The target is L-2,4-diaminobutyric acid acetyltransferase from Alphaproteobacteria.

Target sequence: MSNETAEFAGADPVPDRSHTKSTLDVRIAPPVAEDAAEVNALIAACPPLDSNSLYANLIQCTHFAETCAVAWMGGKIAGWISGHRPPSDKDTFFLWQVAVRQDVRGRGLPRRMLAEIFARPAQSGVDRIQTSITRENEASWALFRNVSTWLGAPMREEIWFDREKHFGGRHASEFLVSIGPFSMTSIPT

Starting minibinder: MSEEEFERLLEILIELFEAGNGSAADALMVKIFEAGTPEQQHRVFVVYNAMTRAVNERRRERQ

Predicted structure:
């Protein structure tokens, strides 16, 4: 599983396409290379997330920028989603990490960042979200249940990575969690 | 790169993480990424993220 700290607290309703105002004033956008250092620092400040190297974050902010998002509040990064479209499965968005700065948790920021990614023209055709979760990571399971409810789409799980890791039983199995199919036609562009 | 070479390098990457040699693992990940096809670039990041979680989880279990 992801060791990310992520919250969908606050019971934000799914937008109904009428005018909806958010109480959290953030700007959400794809990252650029210059954001990588602050992204790295945000992840380091979000235990139990483990920091990647700065170079890994730089690749995410450049090569994978179109499938990642930063949330800016007051000129500082308050939120981060990293993910990608698997080349062999163009309908899928694979979520890697969600990081939310502690002072803005519980206010629907992960949902807003996902909605912004899926609204991008380059991400048209996405109808499934996947991620990898250990069975004991209750926060990540709760996050994905909220996403399933938000999208109105079924959630399913299967064992995925226990063999690939070569842990000899020292690591919990990683479940591939999938939500879909869903339609983004209800999300304004 | 060939799939045979890619799989061999992934095994080495996993071994570096298991040995606790994170900076060598980071350097190898970069080399695999730069030489890889789009599918290989995707796969190496999936493996890299999974191994980072595994090392971190093992550390927590010892506490």
């Amino acid at each position: 599983m992801s060791n990310e700290t992520a919250e969908f607290a606050g019971a934000d309703p799914v937008p109904d396409r009428s005018h909806t105002k958010s109480t959290l004033d953030v700007r959400i956008a794809p990252p650029v290379a210059e954001d990588a250092a602050e992204v790295n620092a945000l992840i380091a400040a979000c235990p139990p997330l483990d920091s990647n190297s700065l170079y890994a974050n730089l690749i995410q902010c450049t090569h994978f920028a179109e499938t990642c998002a930063v949330a800016w509040m007051g000129g500082k990064i308050a939120g981060w989603i990293s993910g990608h479209r698997p080349p062999s499965d163009k309908d899928t968005f694979f979520l890697w990490q969600v990081a939310v700065r502690q002072d803005v948790r519980g206010r629907g920021l992960p949902r807003r960042m996902l909605a912004e990614i899926f609204a991008r023209p380059a991400q048209s055709g996405v109808d499934r979200i996947q991620t990898s979760i250990t069975r004991e990571n209750e926060a990540s399971w709760a996050l994905f249940r909220n996403v399933s409810t938000w999208l109105g789409a079924p959630m399913r799980e299967e064992i995925w990575f226990d063999r690939e890791k070569h842990f000899g039983g020292r690591h919990a199995s990683e479940f591939l969690v999938s939500i879909g199919p869903f339609s983004m036609t209800s999300i304004p562009t | 790169m060939s799939e045979e070479e890619f799989e061999r390098l992934l095994e080495i990457l996993i071994e570096l993480f298991e040995a606790g040699n994170g900076s060598a693992a980071d350097a190898l990940m970069v080399k695999i990424f730069e030489a890889g096809t789009p599918e290989q670039q995707h796969r190496v990041f999936v493996v890299y993220n999974a191994m980072t979680r595994a090392v971190n989880e093992r550390r927590r279990e010892r506490q």

All structures here are computed, and every binding effect is a prediction drawn from them, not a measurement.

## Positions 38 and 46

Next to the starting design, the variant with P to D at position 38 and V to T at position 46 is predicted to bind far better. The start has no reliable pose. Now, in the binder's third helix, D38 rests against target P87, while T46 packs on target F94 and W160 and hydrogen-bonds to W96. Threonine keeps valine's shape and adds a hydroxyl, which plausibly suits this aromatic patch, though neither edit is tested alone. This variant becomes the running best.

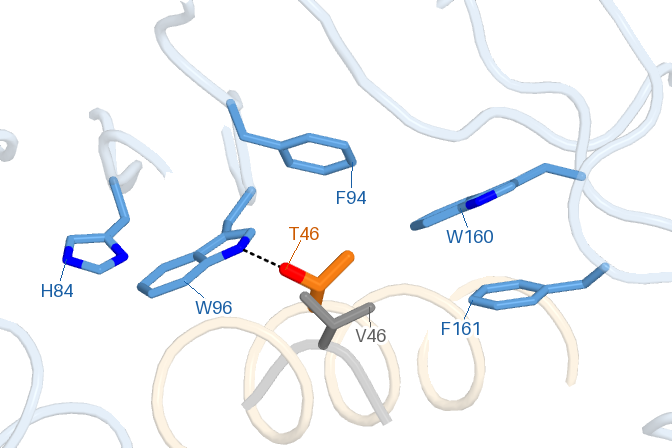
V to T at position 46 near target F94, W96 and W160, with the old side chain gray, the new one orange and target residues blue. These views use one predicted model apiece and draw its polar contacts as dashes; the description keeps to bonds found in a majority of the models.

## Position 33

The predicted consequence of F to I at position 33 is greatly weakened binding. In the binder's second helix, F33 packs against target I59, H63 and F64; with isoleucine, no dependable pose emerges. A smaller, branched side chain probably cannot cover this patch as the flat ring does.

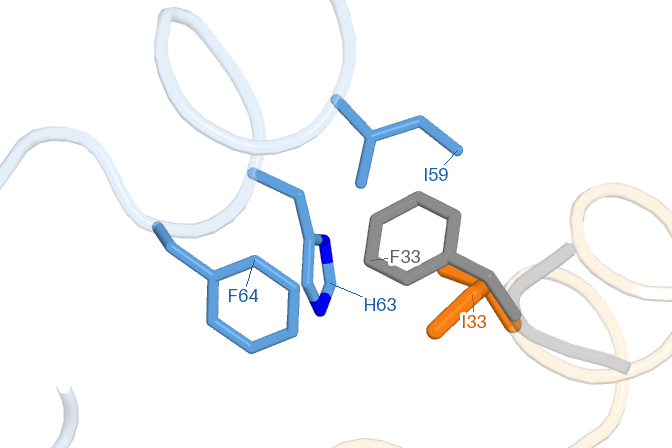
F to I at position 33, with target I59, H63 and F64.

## Positions 17, 39, 48 and 50

For F to I at position 17, E to Y at 39, Y to F at 48 and A to I at 50, the binding outlook is likely negative. Binder position 17 has no stable target contact either way. Y39 gives up glutamate's hydrogen bonding to target S88 and only grazes P87. F48 loses the hydrogen bond to the target's S53 backbone, while I50 adds target S132 to alanine's contacts with F161 and E174.

Elsewhere, binder Q41 and H42 lose hydrogen bonds to target H63 and H84, while binder E18 and D26 gain them with target H171 and S53. No single edit can be blamed.

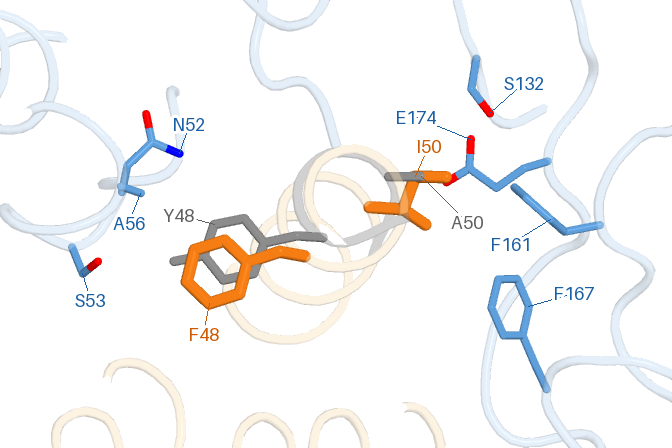
A to I at position 50 and Y to F at 48, with target S53, A56, S132, F161 and E174.

## Positions 33 and 39

With F to Y at position 33 and E to H at 39, the variant is expected to bind far worse than the running best. It has no reliable pose. Tyrosine may push a hydroxyl into the largely hydrophobic patch at target I59 and F64, and histidine may not reproduce the bonding to target S88; either could be responsible.

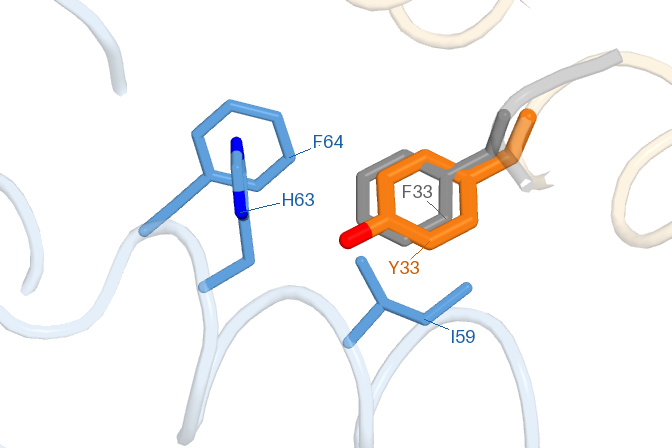
F to Y at position 33, with target I59, H63 and F64.

## Position 50

Changing A to K at position 50 sharply weakens predicted binding. Binder A50 sits against target F161 and E174, and lysine leaves the placement uncertain. Although it could in principle pair with E174, there may be too little room for a long, charged side chain.

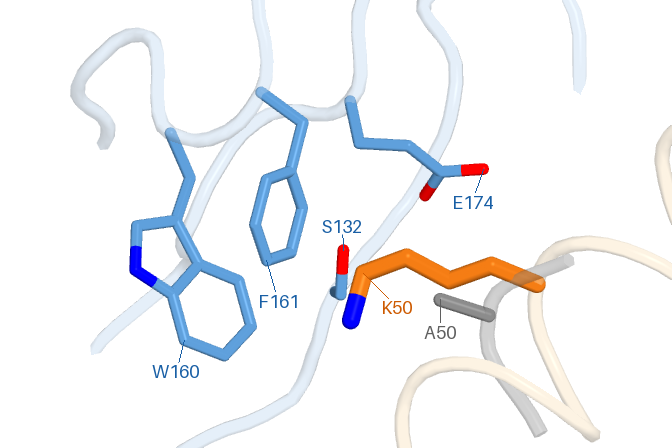
A to K at position 50, with target S132, F161 and E174.

## Position 45

The binding outlook for F to L at position 45 is likely strongly negative. Binder F45 nestles among target A56, I59, Q60, F64 and W96, and the leucine variant finds no convincing pose. Leucine is hydrophobic too, so its shorter reach or forked shape is the likelier problem.

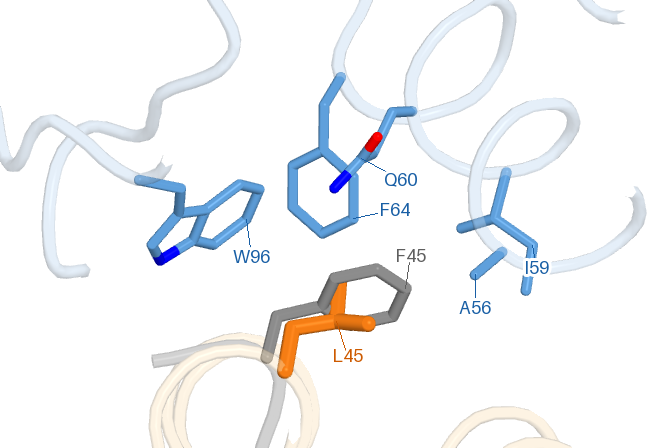
F to L at position 45, with target A56, I59, Q60, F64 and W96.

## Position 39

Next to the running best, the variant with E to D at position 39 is predicted to bind far worse. Binder E39 hydrogen-bonds to target S88, including its backbone; with aspartate, the pose is unresolved. The charge is unchanged, so the shorter side chain may fail to reach this target loop, or may suit the binder's helix less well.

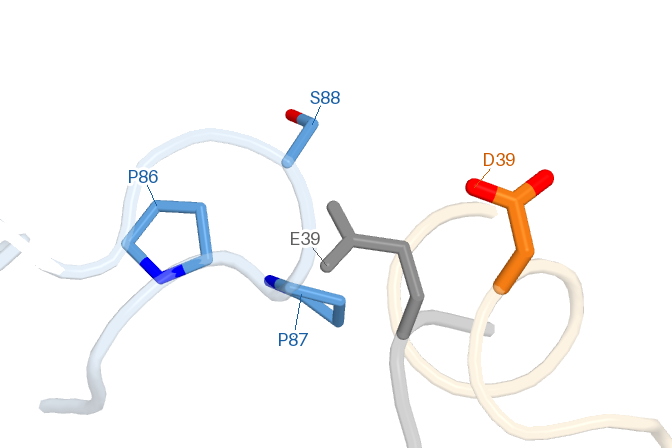
E to D at position 39, with target P86, P87 and S88.

## Position 46

The modelled consequence of T to P at position 46 is much weaker binding. No dependable pose remains. Proline lacks a hydroxyl to bond with target W96, and probably distorts the helix where binder T46 meets target F94 and W160.

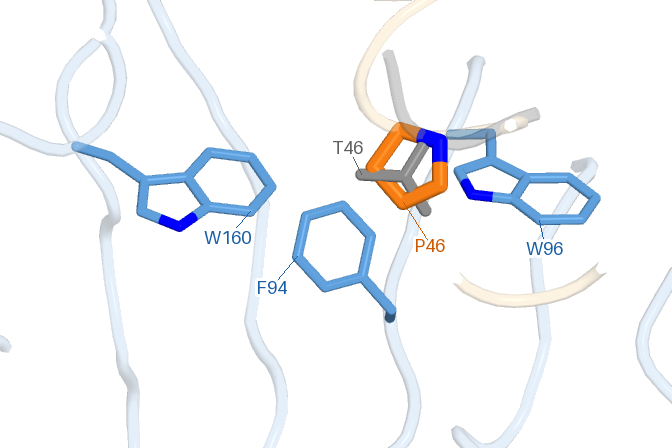
T to P at position 46, laid onto the earlier design's pose, with target F94, W96 and W160.

## Positions 38, 41, 49 and 57

For D to N at position 38, Q to R at 41, N to D at 49 and E to D at 57, the binding outlook is likely very poor. Beforehand, binder D38 touches target P87, Q41 hydrogen-bonds to target H63, N49 packs on target W96, and E57 only brushes the target. Afterwards, the binder has no settled placement. A charge beside W96 or a bulkier partner for H63 could be costly, but the effects cannot be separated.

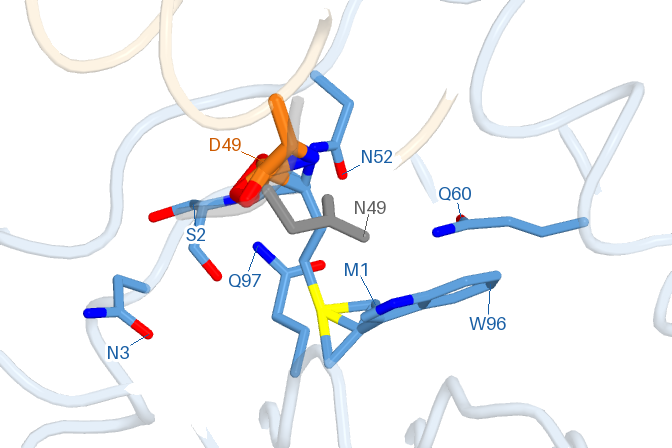
N to D at position 49, with target N52, Q60, W96 and Q97.

## Position 54

The variant with A to Q at position 54 is predicted to bind better than the running best. Binder A54 packs only on target H171. Glutamine reaches target T134, A172 and E174, hydrogen-bonding to E174 and the A172 backbone. Its length and amide appear to suit this polar edge, outweighing the loss of binder A50's contact with target F161. The edit is carried forward.

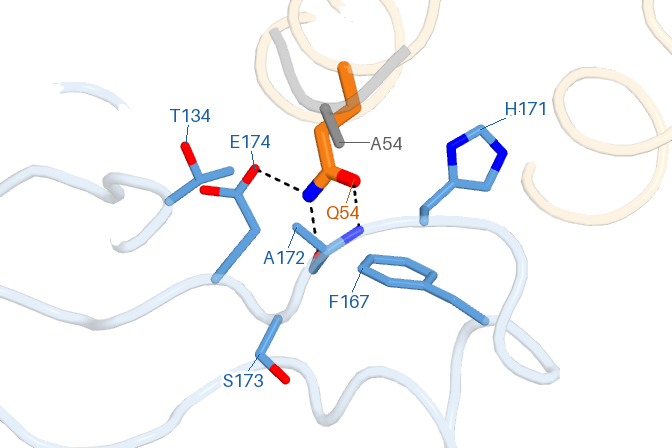
A to Q at position 54, with target T134, H171, A172 and E174.

## Positions 38, 39, 49 and 50

Together, D to R at position 38, E to K at 39, N to L at 49 and A to P at 50 greatly weaken predicted binding. No reliable pose survives. The edits reverse the binder's charges beside target P87 and S88, remove an amide beside target W96, and put proline mid-helix. Helix distortion is a plausible cause, though it is not isolated.

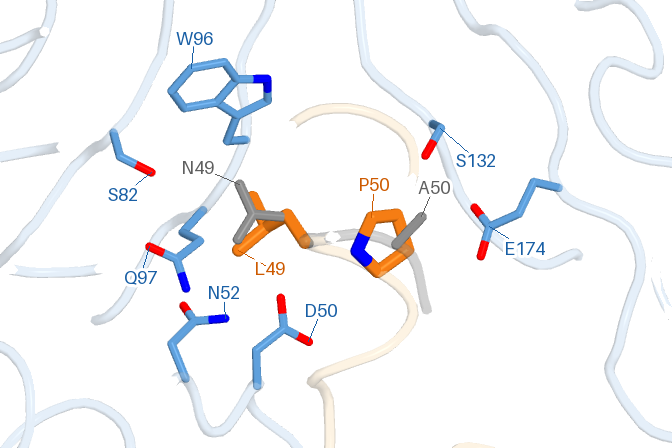
N to L at position 49 and A to P at 50, laid onto the earlier design's pose, with target W96, S132 and E174.

## Position 52

The binding outlook for T to Y at position 52 is likely neutral. Binder T52 skims target S51 and N52, whereas tyrosine packs on N52. The ring seems tolerated, but adds little against this polar loop, and is not kept.

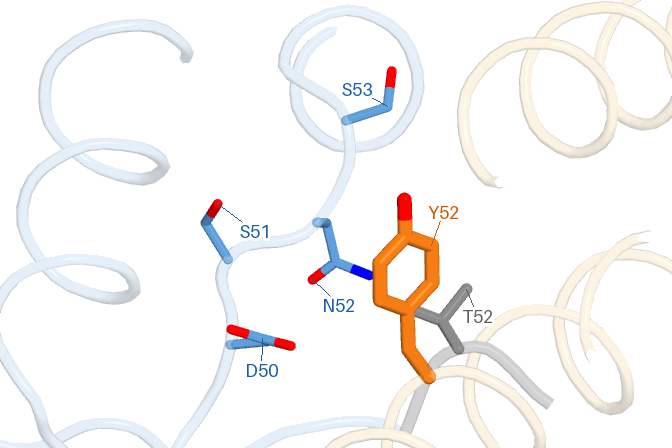
T to Y at position 52, with target S51 and N52.

## Positions 17, 48, 49 and 60

With F to Y at position 17, Y to K at 48, N to D at 49 and R to M at 60, the variant is expected to bind far worse than the running best. Its pose is uncertain. The edits remove the binder's ring on target N52 and A56 and its arginine on target P48. Aspartate again replaces the neutral amide beside target W96, making it a suspect, though never tested alone.

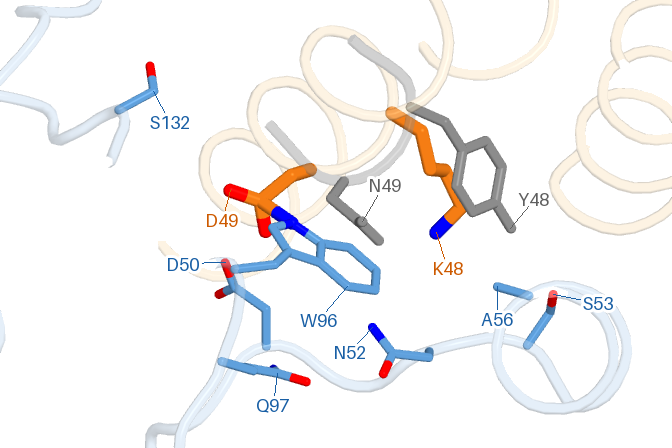
N to D at position 49 and Y to K at 48, with target N52, S53, A56 and W96.

## Positions 29 and 48

The predicted consequence of M to L at position 29 and Y to F at 48 is preserved binding. Binder L29 packs on target A56 as methionine does. F48 packs on target S53, giving up tyrosine's backbone hydrogen bond there and its packing on N52 and A56. The hydroxyl therefore looks dispensable. The running best is unchanged.

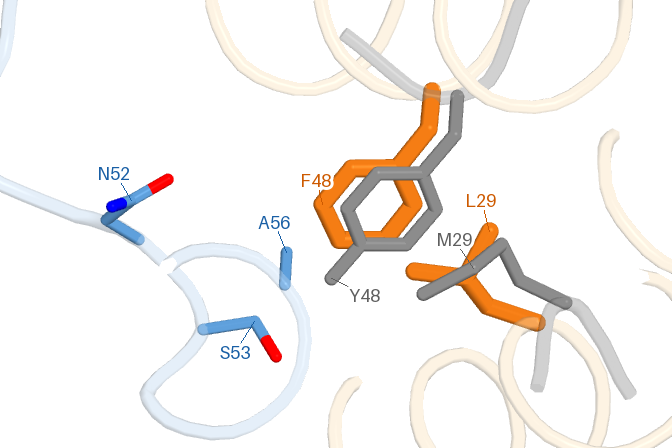
Y to F at position 48 and M to L at 29, with target N52, S53 and A56.

## Position 49

For N to Q at position 49, the binding outlook is likely unchanged. The longer amide stays on target W96 and adds a hydrogen bond to target N52. Binder Q54 and R58 gain hydrogen bonds to target H171, while binder R60 leaves target P48. The extra bonds bring no clear predicted benefit, and the running best stands.

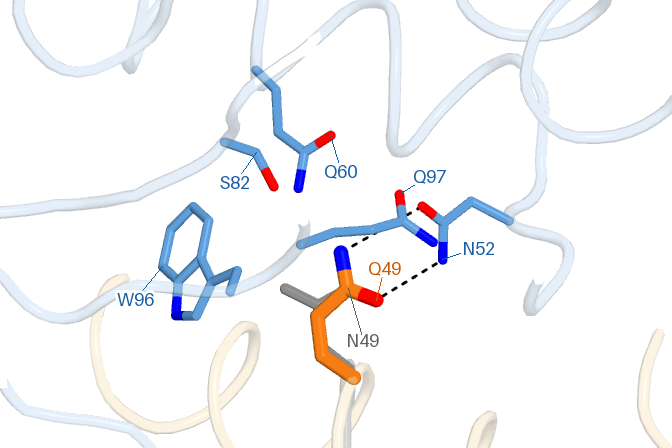
N to Q at position 49, with target N52 and W96.

## Position 19

Next to the running best, the variant with A to W at position 19 is predicted to bind worse. Neither side chain, in the binder's first helix, holds a lasting target contact, so the contacts do not explain the drop.

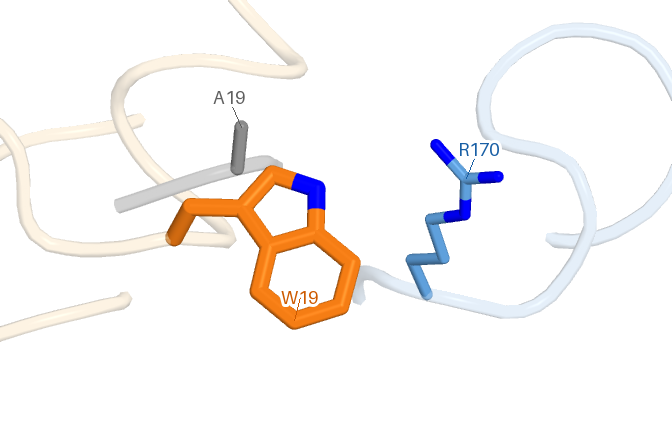
A to W at position 19, with target R170.

## Positions 39, 45, 48 and 49

The modelled consequence of E to M at position 39, F to M at 45, Y to F at 48 and N to Q at 49 is strengthened binding. Binder M39 trades hydrogen bonding to target S88 for packing on P87, so that bonding is not essential. M45 keeps all of phenylalanine's partners, perhaps because methionine is longer and more flexible than leucine. Binder F48 packs on target S53 and A56, and Q49 stays on W96.

Nearby, binder D26 and M29 gain packing on target Y55, and M29 also reaches I59. The edits at 48 and 49 appear in earlier neutral variants, which hints at the methionines, but neither is isolated. All four edits are kept.

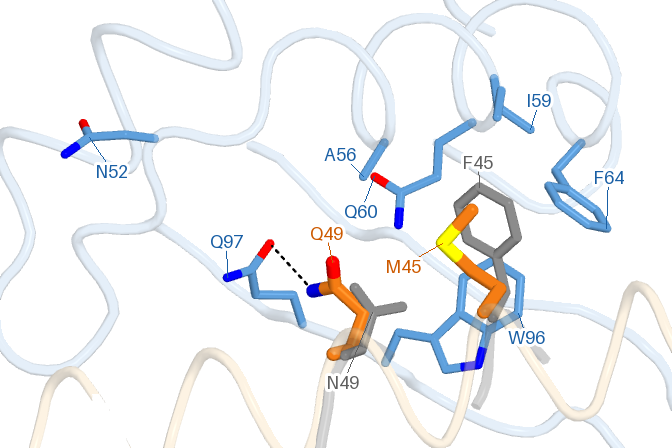
F to M at position 45 and N to Q at 49, with target A56, I59, F64 and W96.

## What the predictions favor

That last variant is the overall best, with a confidently modelled interface and far better predicted binding than the start.

Final sequence: MSEEEFERLLEILIELFEAGNGSAADALMVKIFEAGTDMQQHRVMTVFQAMTRQVNERRRERQ

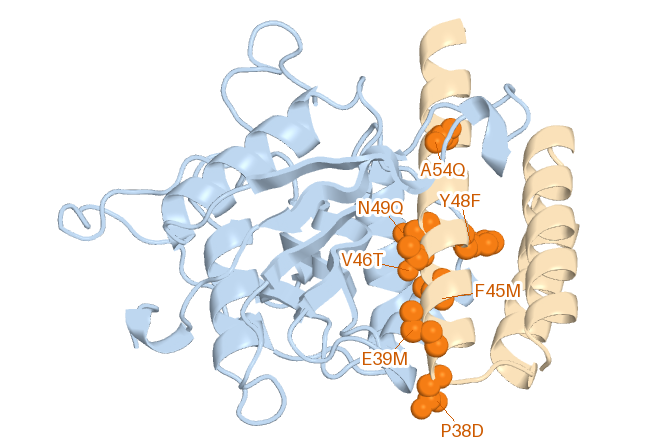
The final complex, with the target pale blue, the binder pale orange and side chains that differ from the start as orange spheres.

The predictions favor a hydrophobic center, with binder F33 on target I59, H63 and F64, and methionine or phenylalanine at 45 reaching target W96. Around it, they favor threonine at binder position 46, a ring at 48, a neutral amide at 49, alanine at 50 and a long side chain, methionine or glutamate, at 39.

Polar side chains hold the rim. Binder Q54 hydrogen-bonds to target A172 and E174, and binder Q41 and H42 to target H63 and H84. Binder E18, R53 and R60 form salt bridges with target R170, E174 and D50, respectively, though their individual value is untested.

The predictions argue against isoleucine at binder position 33, aspartate at 39, leucine at 45, lysine at 50, tryptophan at 19 and proline in the middle of the third helix. Aspartate at 49 is also doubtful, on evidence from combined edits only.